# Reshaping an antibody against a BlaI/MecI/CopY regulator

The target was a BlaI/MecI/CopY family transcriptional regulator from Romboutsia.

Target sequence: MCRETKVTESELEILKVVWRLNKATTSEIVSELIKKTSWSPRTIQTLISRLSNKGVLGIEKLNRKTYIYYSLVTEEEYKNFANESLLNKLYNGSLNLMMTTFIKNTKLTETDINYLKNLLDER

Starting antibody Fv, numbered sequentially along each chain: VH: QVQLQESGPGLVKPSETLSLTCAVSGYSISGGYFWGWIRQPPGKGLEWIGSINSESYTSYNPSLKSRVTISVDTSKNQFSLKLSSVTAADTAVYYCAGRERGGNEFDNWGQGTLVTVSS VL: QSVLTQPPSVSAAPGQKVTISCSGSSSIIGRRGISWYQQLPGTAPKKLIYDNYRRASGIPDRFSGSKSGTSATLGITGLQTGDEADYYCGTPMSFLKHVFGGGTKLEIK

Computed backbone of the complex, before any changes:
């Protein structure tokens, strides 16, 4: 059975912590998430391992005893991946449909409209 | 020492499926590597096809993803490549290779096997 | 086309030095460690340089790697006829993905 690699919602919470900390040990990640979730330290460790096995977290082995995790996927890269997946899966690659749907369902301020116009003029 | 060996038919007819197996020896396929397939058309450069881990999570080259399936059989310590609907453009030397989960490079390569797509 | 660009070929005489560039966006070149592979004629590629500058086991110090901004560079000094090969750069992308440069043929004349 093919399993295309993706980040789950639970795994994203780990990744957000690593983005915020830049580099983190297992204990630093656990300390952050045990404050915010009902997850056990074991569950957090399992999610860290899964992200590493998916090529999302890198491991820095500065010495043989210390593992430091860092993100191999930037927040910007993750957002682009998520948007592309949504575009292909729900909109069949139609950028016009996706953009139309967002515009119709989002209240845009005058500031938002001007920003988007300037961005489009820059190309 | 991690050793990789490709096997499979060297000749495939157009529109059929190219199928290769990579046997891994001297290391458990579950031991924390990402296992990849790379190909090289004659006289041309290396093209990464896709990779798989021991839990069967995959990543594929977007240009090939509609035709590629990579699978792993941990009980046989092997992983495999299927490339469907082949044309002459798929003629290449096919390599299997391993990259450590935390590493940045393919550090072990098979010897490569030429697959020719011809009538 | 490859997101990593290499010159198609370089040439030099024995004893000289050459550099081979591997160019890409700063978001790719600066993201992960750059590796270099040597492919001797008729053989599989083998690891030459990894993590930008580290030599693989058994590689003499006349092979070197460096990285700056949007480019990684393989340097080879004291060229020998046995260095005639194709050279590829490479680096991981997101998830399990990987990318190689287009390759550079080194001719020793």
């Amino acid at each position: 059975m093919c399993r295309e690699t993706k980040v789950t919602e639970s795994e994203l919470e780990i990744l957000k912590v690593v983005w915020r900390l830049n580099k983190a040990t297992t204990s630093e990640i656990v300390s952050e998430l045990i404050k915010k979730t009902s997850w056990s330290p074991r569950t957090i460790q399992t999610l860290i391992s899964r992200l590493s096995n998916k090529g999302v977290l890198g491991i820095e082995k500065l010495n043989r005893k210390t593992y430091i995790y860092y993100s191999l996927v930037t927040e910007e890269e993750y957002k682009n991946f998520a948007n592309e997946s949504l575009l292909n899966k729900l909109y069949n690659g139609s950028l016009n449909l996706m953009m139309t749907t967002f515009i119709k369902n989002t209240k845009l301020t005058e500031t938002d409209i001007n920003y988007l116009k300037n961005l489009l003029d820059e190309r | 020492q991690v050793q990789l060996q490709e096997s499979g038919p060297g000749l495939v007819k157009p529109s059929e499926t190219l199928s290769l197996t990579c046997a891994v020896s001297g290391y458990s396929i579950s031991g924390g590597y990402f296992w990849g397939w790379i190909r090289q058309p004659p006289g041309k450069g290396l093209e990464w096809i896709g990779s798989i881990n021991s839990e069967s999570y995959t990543s594929y080259n977007p240009s090939l993803k509609s035709r590629v399936t990579i699978s792993v059989d941990t009980s046989k310590n092997q992983f495999s490549l299927k490339l469907s609907s082949v044309t002459a453009a798929d003629t290449a030397v096919y390599y299997c290779a391993g990259r450590e989960r935390g590493g940045n490079e393919f550090d072990n390569w098979g010897q490569g096997t030429l697959v020719t797509v011809s009538s | 086309q490859s997101v990593l660009t290499q010159p198609p070929s370089v040439s030099a005489a024995p004893g000289q030095k050459v550099t081979i560039s591997c160019s890409g966006s700063s978001s790719i070149i600066g993201r992960r460690g750059i590796s270099w592979y040597q492919q001797l004629p008729g053989t599989a590629p083998k690891k030459l340089i990894y993590d930008n500058y580290r030599r693989a086991s058994g590689i003499p110090d006349r092979f070197s790697g460096s990285k700056s901004g949007t480019s990684a560079t393989l340097g080879i000094t004291g060229l020998q006829t046995g260095d005639e090969a194709d050279y590829y750069c490479g680096t991981p992308m997101s998830f399990l993905k990987h990318v190689f440069g287009g390759g550079t043929k080194l001719e020793i004349k």

All structures and binding outcomes here were predictions, with no experimental measurements behind them.

## The heavy-chain loops and target C2 to T5 and S52 to K54

Round 1 combined heavy-chain Y60A and R101K with light-chain M93G. Y60 had grazed target C2, R101 had packed against and hydrogen-bonded to target S52 and N53, and M93 had made no lasting contact. In this variant, the binder's predicted hold on the target was stronger, and it became the incumbent, the design to beat.

K101 kept the packing on target S52 and the bond to target N53, while A60 and G93 stayed clear. Lysine preserved the positive charge with a smaller tip, but the contacts did not explain the gain or single out a swap.

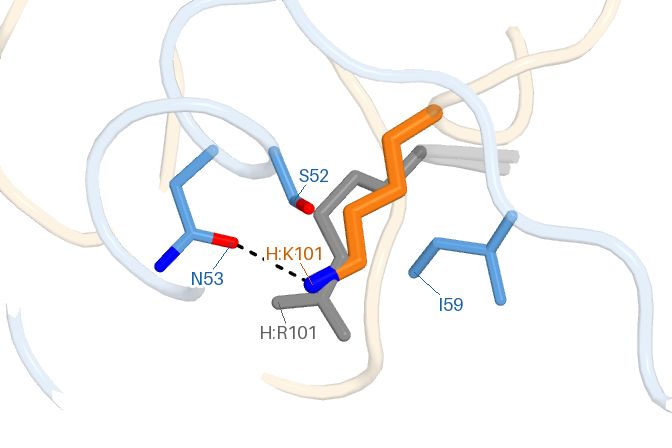
Heavy-chain R101K, with the old side chain gray, the new one orange, and target S52, N53 and I59 blue. Dashes in these pictures mark polar contacts in a single prediction; a bond that most other predictions lack is treated as absent in the text.

Round 2 made heavy-chain E55G, Y57D and T58S in CDR-H2. The backbone of E55 had bonded to target R3, and Y57 had lain against target R3, T5 and K54. T58 had touched target C2 and paired backbones with target R3 and T5. Carrying these swaps, the binder was predicted to be about as strong as the incumbent, which stayed.

The backbone bonds survived, and D57 formed a salt bridge with target R3. This loop probably gripped largely through its main chain, leaving some freedom in its side chains.

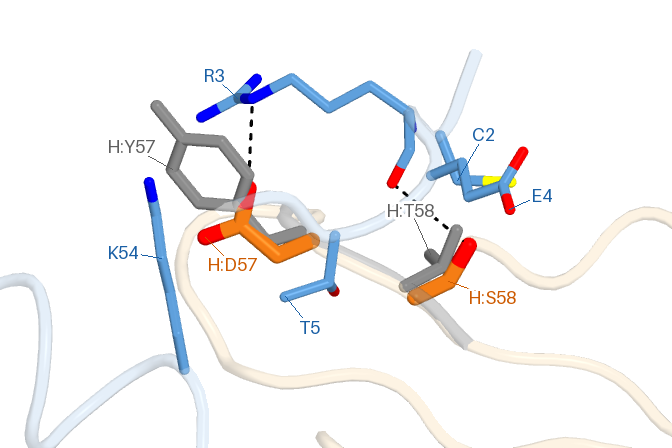
Heavy-chain T58S and Y57D beside target C2, R3, E4, T5 and K54.

Round 3 paired heavy-chain Y57V and K101I, replacing the ring on target R3, T5 and K54 and the lysine at target S52 and N53. According to the structural model, the pair greatly decreased binding and was dropped.

No reliable bound arrangement emerged. Since position 57 had just tolerated aspartate, the likelier culprit was isoleucine at 101, which offered neither charge nor a side-chain hydrogen bond.

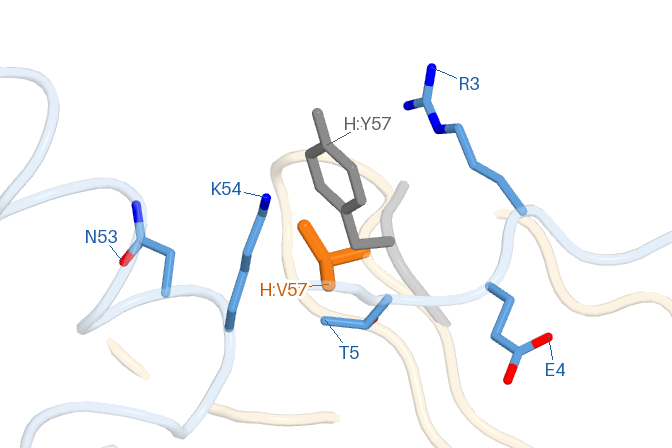
Heavy-chain Y57V laid onto the earlier pose, near target R3, T5 and K54.

## The light-chain loops and target G55, L72 and V73

Round 4 introduced light-chain R31K and S94Y. R31 had formed a salt bridge with target E77, while S94 had lacked a steady partner. The swaps strengthened predicted binding, and both were carried forward.

Y94 settled against target L72 and V73, K31 gave up the salt bridge, and the antibody shifted. Heavy-chain E100 gained a salt bridge with target K61, while several heavy-chain hydrogen bonds changed. Covering hydrophobic residues with a ring plausibly helped, although neither swap was tested alone.

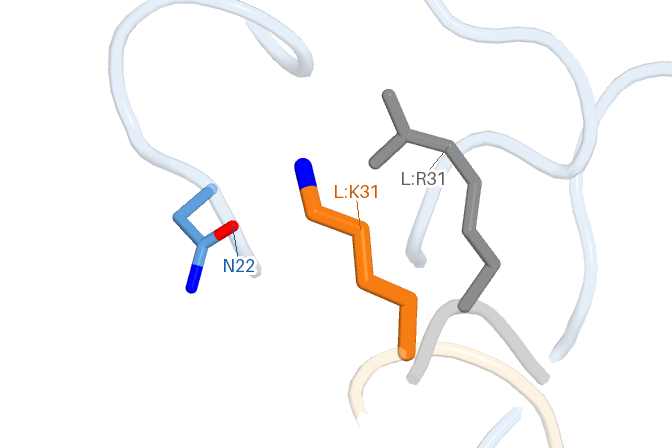
Light-chain R31K near target N22, with the old binder laid onto the new pose.

Round 5 tried heavy-chain T58N and G102M with light-chain L96V. T58 and G102 had paired backbones with target R3 and I59 respectively, and L96 had brushed target N53 to G55. Bearing these swaps, the binder was predicted to bind less strongly, so the incumbent remained.

M102 packed against target I59 and Y67, but both backbone pairings vanished, as did the salt bridge to target K61. Glycine may have allowed a close approach that methionine obstructed.

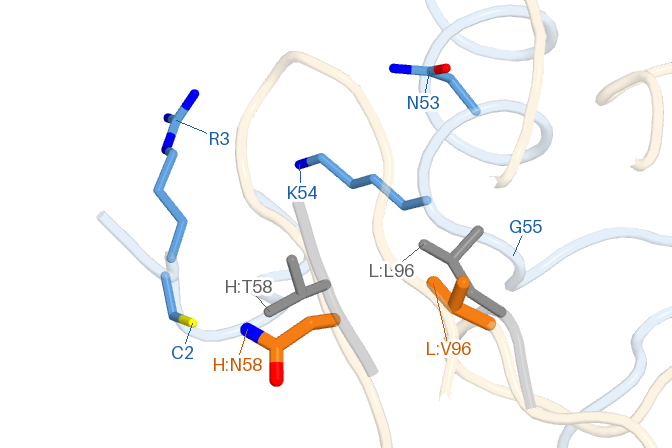
Heavy-chain T58N and light-chain L96V with target C2, R3 and N53 to G55.

Round 6 combined heavy-chain T58E with light-chain G93F and Y94S. T58 had held target C2 and R3, G93 had skimmed target G55 and L72, and Y94 had covered target L72 and V73. In this variant, the modelled hold was far weaker, and the swaps were discarded.

The binder could not be placed with confidence. Removing the tyrosine ring, crowding position 93 or adding charge at 58 could each have contributed.

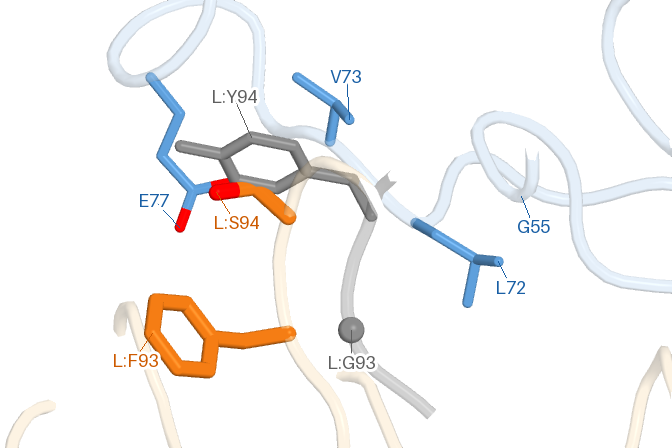
Light-chain Y94S and G93F near target G55, L72, V73 and E77.

## CDR-H2 along the target's N-terminus

Round 7 made heavy-chain N53D and Y57W with light-chain Y94L. Heavy-chain N53 had bonded to the backbone of the target's own N53, Y57 had rested on target R3 to T5, and Y94 on target L72 and V73. Carrying these swaps, the binder was expected to be far weaker than the incumbent and was set aside.

There was no trustworthy pose to inspect. Unlike asparagine, a charged aspartate side chain cannot donate a hydrogen bond to a backbone carbonyl, which offered one possible explanation.

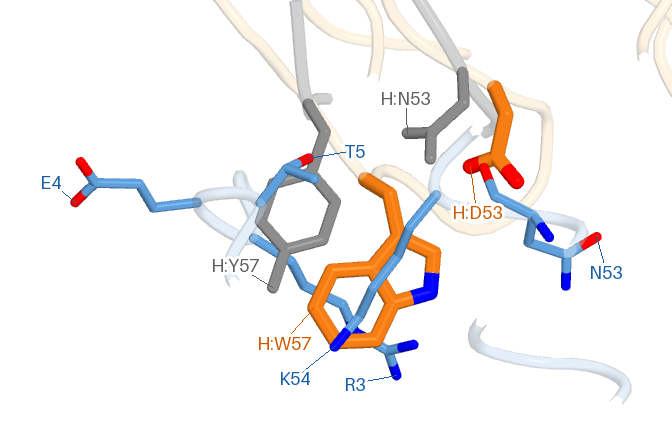
Heavy-chain Y57W and N53D beside target R3 to T5, N53 and K54.

Round 8 tested heavy-chain E55Y and S56D. E55 had lightly touched target R3 and N53, and S56 had bonded to the backbone of target M1 and R3. According to the structural model, the swaps decreased binding, and neither was kept.

Y55 lay against target N53 and D56 against target M1 and C2, but the bond to M1 disappeared, along with the pairing of heavy-chain T58 with target R3. The added packing apparently did not repay the disturbed hydrogen bonds.

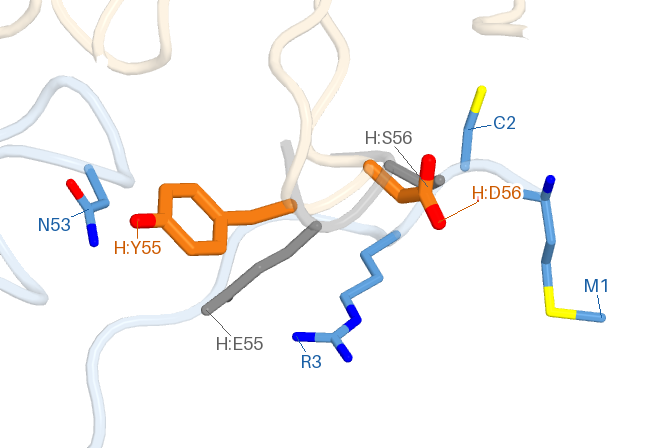
Heavy-chain S56D and E55Y with target M1, C2, R3 and N53.

## CDR-L2 and CDR-H3 along target S49 to N63

Round 9 paired heavy-chain S54K with light-chain R54G. The serine had only grazed target N53, whereas the arginine had bonded to the backbone of target K61 and L62. The pair weakened predicted binding and was dropped.

Neither new residue held a steady contact. Losing the arginine's reach to the target strand seemed the simplest reason, though the lysine might also have cost something.

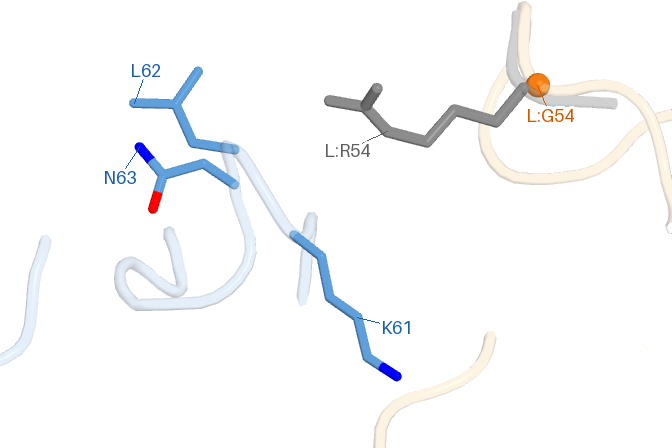
Light-chain R54G beside target K61, L62 and N63.

Round 10 made a single swap, heavy-chain K101Y, where lysine had leaned on target N53. Bearing it, the binder bound less strongly in the model, so lysine stayed.

Tyrosine packed against the same residue, leaving the loss unexplained by contacts alone. The position may have preferred a flexible, positively charged side chain to a bulky neutral ring.

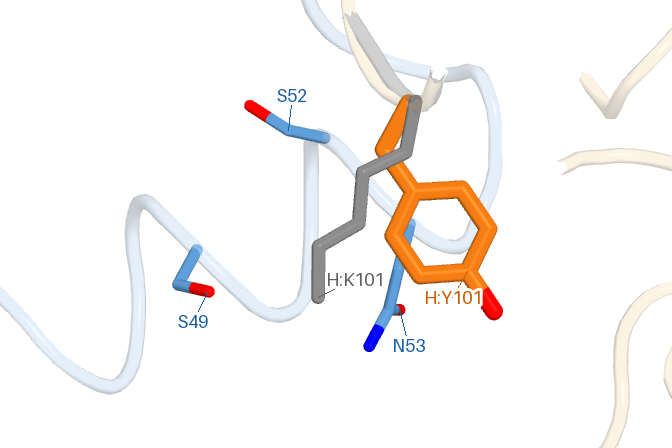
Heavy-chain K101Y near target S49, S52 and N53.

Round 11 tested light-chain D51L, whose aspartate had made glancing contact with target I59 and K61. In this variant, the predicted hold was essentially unchanged, and the incumbent stood.

L51 packed against target E60, and light-chain R32 and R54 gained salt bridges with target E77 and E60 respectively. Meanwhile, heavy-chain N104 lost its bonds to target I59 and Y70. The gains and losses probably cancelled.

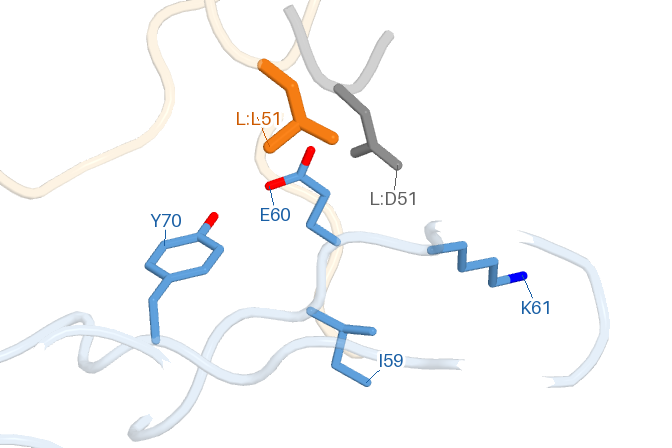
Light-chain D51L with target I59, E60, K61 and Y70.

## The aromatic residues around target T5

Round 12 made heavy-chain Y57S, removing the ring that had covered target R3, E4 and T5. Carrying this swap, the binder was predicted to be about level with the incumbent, which was retained.

Serine scarcely reached target R3. Bonds to the backbone of target M1 and R3 were lost nearby, but heavy-chain S54 gained one to target N53 and light-chain D51 one to target K61. The ring thus appeared dispensable, perhaps because other contacts compensated.

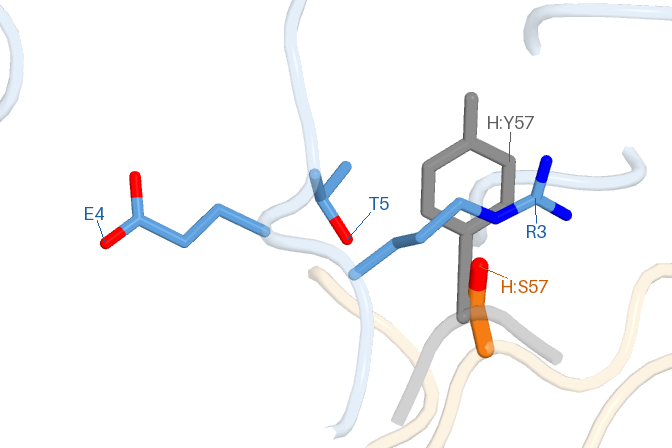
Heavy-chain Y57S beside target R3, E4 and T5.

Round 13 combined heavy-chain N53D and Y57F with light-chain R54H. The asparagine had bonded to the target backbone at N53 and the arginine at K61 and L62, while Y57 had covered target R3 to T5. According to the structural model, these swaps sharply decreased binding, and none was kept.

No dependable complex emerged. Because position 57 had tolerated serine, phenylalanine seemed an unlikely cause. Suspicion fell on N53D, shared with round 7, and on the shorter reach of H54.

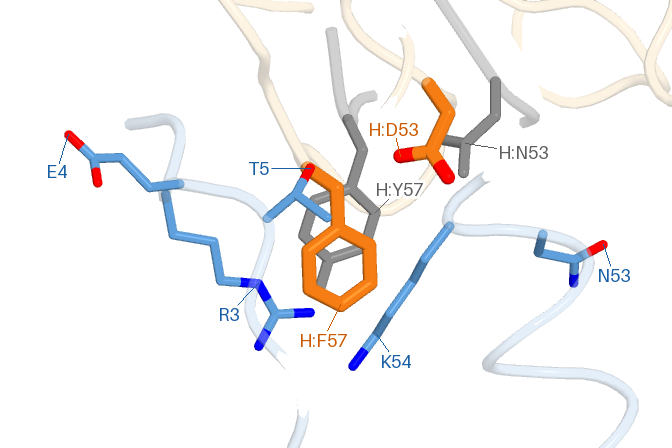
Heavy-chain Y57F and N53D near target R3 to T5, N53 and K54.

Round 14 tried heavy-chain F34R and K101I with light-chain F95N. F34 had packed against target N53 and G55, and K101 against target N53. F95 had contacted target T5, V7, V56 and F81 while pairing backbones with target G55. The swaps greatly weakened predicted binding and were discarded.

The model found no convincing pose. K101I, shared with round 3, was again suspect, as was putting a charge in place of F34, but the effects could not be separated.

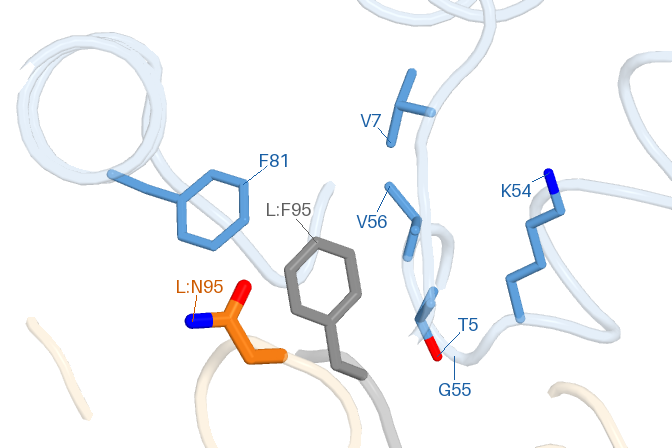
Light-chain F95N laid onto the earlier pose, near target T5, V7, V56 and F81.

Round 15 tested light-chain F95G alone, removing that ring from target T5, V7, V56 and F81. Bearing this swap, the binder was predicted to bind more strongly and became the incumbent.

G95 kept the backbone pairing with target G55, and neighbouring light-chain Y94 now reached target T5, V56 and F81. Heavy-chain E55 and Y57 gained bonds to target N53 and R3 respectively, and light-chain D51 to target K61, although the bond to target M1 was lost. Removing the ring probably let Y94 take over much of its patch and the surrounding loops settle.

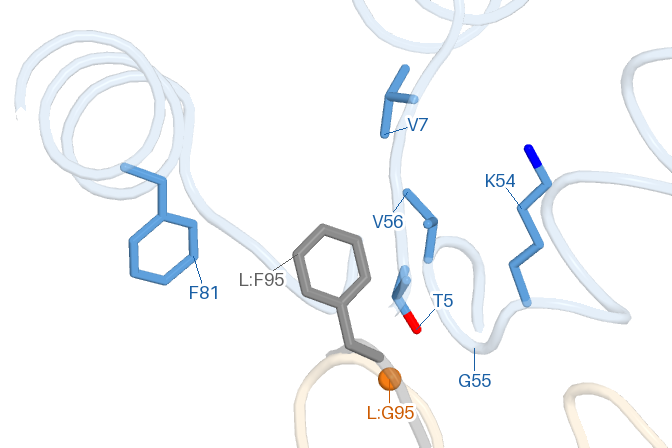
Light-chain F95G with target T5, V7, G55, V56 and F81.

## The target helix from S49 to N53

Round 16 paired heavy-chain E55D and K101Q. E55 had bonded to target N53, while K101 had bonded to target S49 and packed against target N53. In this variant, the computed hold was far weaker, and the incumbent stayed.

D55 kept its bond, but Q101 only rested against target S52. More distant contacts also went, including a salt bridge from heavy-chain K65 to target E4. Losing the charge at 101 was a plausible cause, consistent with round 10, though the shorter acid at 55 might have displaced its loop.

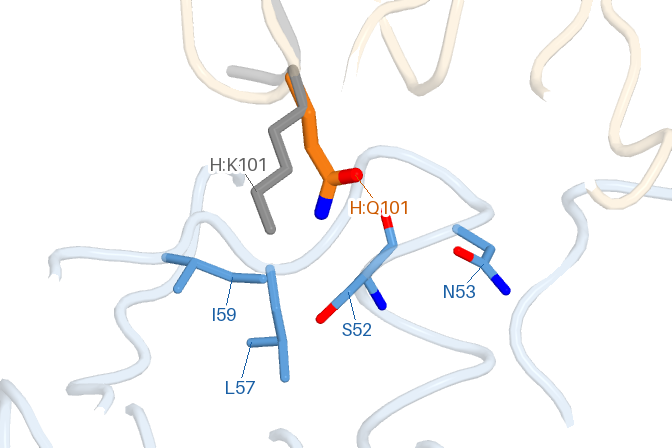
Heavy-chain K101Q near target S52, N53, L57 and I59, with the old binder laid onto the new pose.

## The whole interface

The best design came from round 15 and carried heavy-chain Y60A and R101K with light-chain R31K, M93G, S94Y and F95G. Its predicted binding was far better than that of the start, with moderate confidence in the modelled interface.

Final sequence: VH: QVQLQESGPGLVKPSETLSLTCAVSGYSISGGYFWGWIRQPPGKGLEWIGSINSESYTSANPSLKSRVTISVDTSKNQFSLKLSSVTAADTAVYYCAGREKGGNEFDNWGQGTLVTVSS VL: QSVLTQPPSVSAAPGQKVTISCSGSSSIIGKRGISWYQQLPGTAPKKLIYDNYRRASGIPDRFSGSKSGTSATLGITGLQTGDEADYYCGTPGYGLKHVFGGGTKLEIK

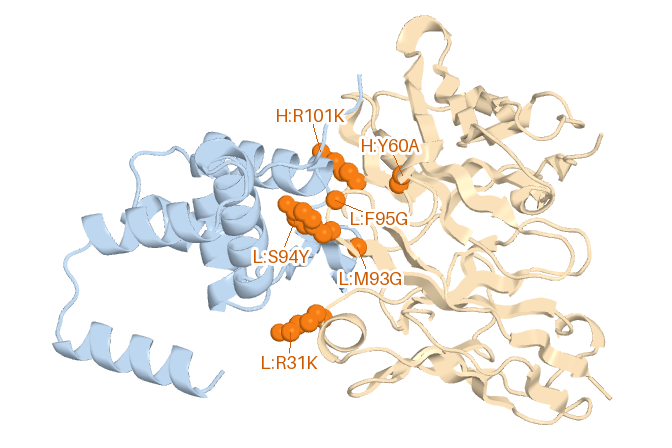
The final complex, with the target pale blue, the binder pale orange and side chains that differ from the start as orange spheres.

The predictions favored a binder that gripped the target's backbone. Heavy-chain S56 and T58 paired with target R3, heavy-chain G102 with target I59, and light-chain G95 with target G55, and small side chains seemed to suit these positions. Side-chain donors appeared useful too: asparagine at heavy-chain 53 for target N53, and arginine at light-chain 54 for target L62.

They also favored a flexible positive residue at heavy-chain 101 and, apparently, a tyrosine at light-chain 94, flanked by glycines and covering target V56, L72, V73 and F81. Heavy-chain 57 and light-chain 51 allowed some latitude. The changes to avoid were neutral residues at heavy-chain 101 and, on the weaker evidence of combined swaps, aspartate at heavy-chain 53, arginine in place of heavy-chain F34, and added bulk or charge where the backbones met.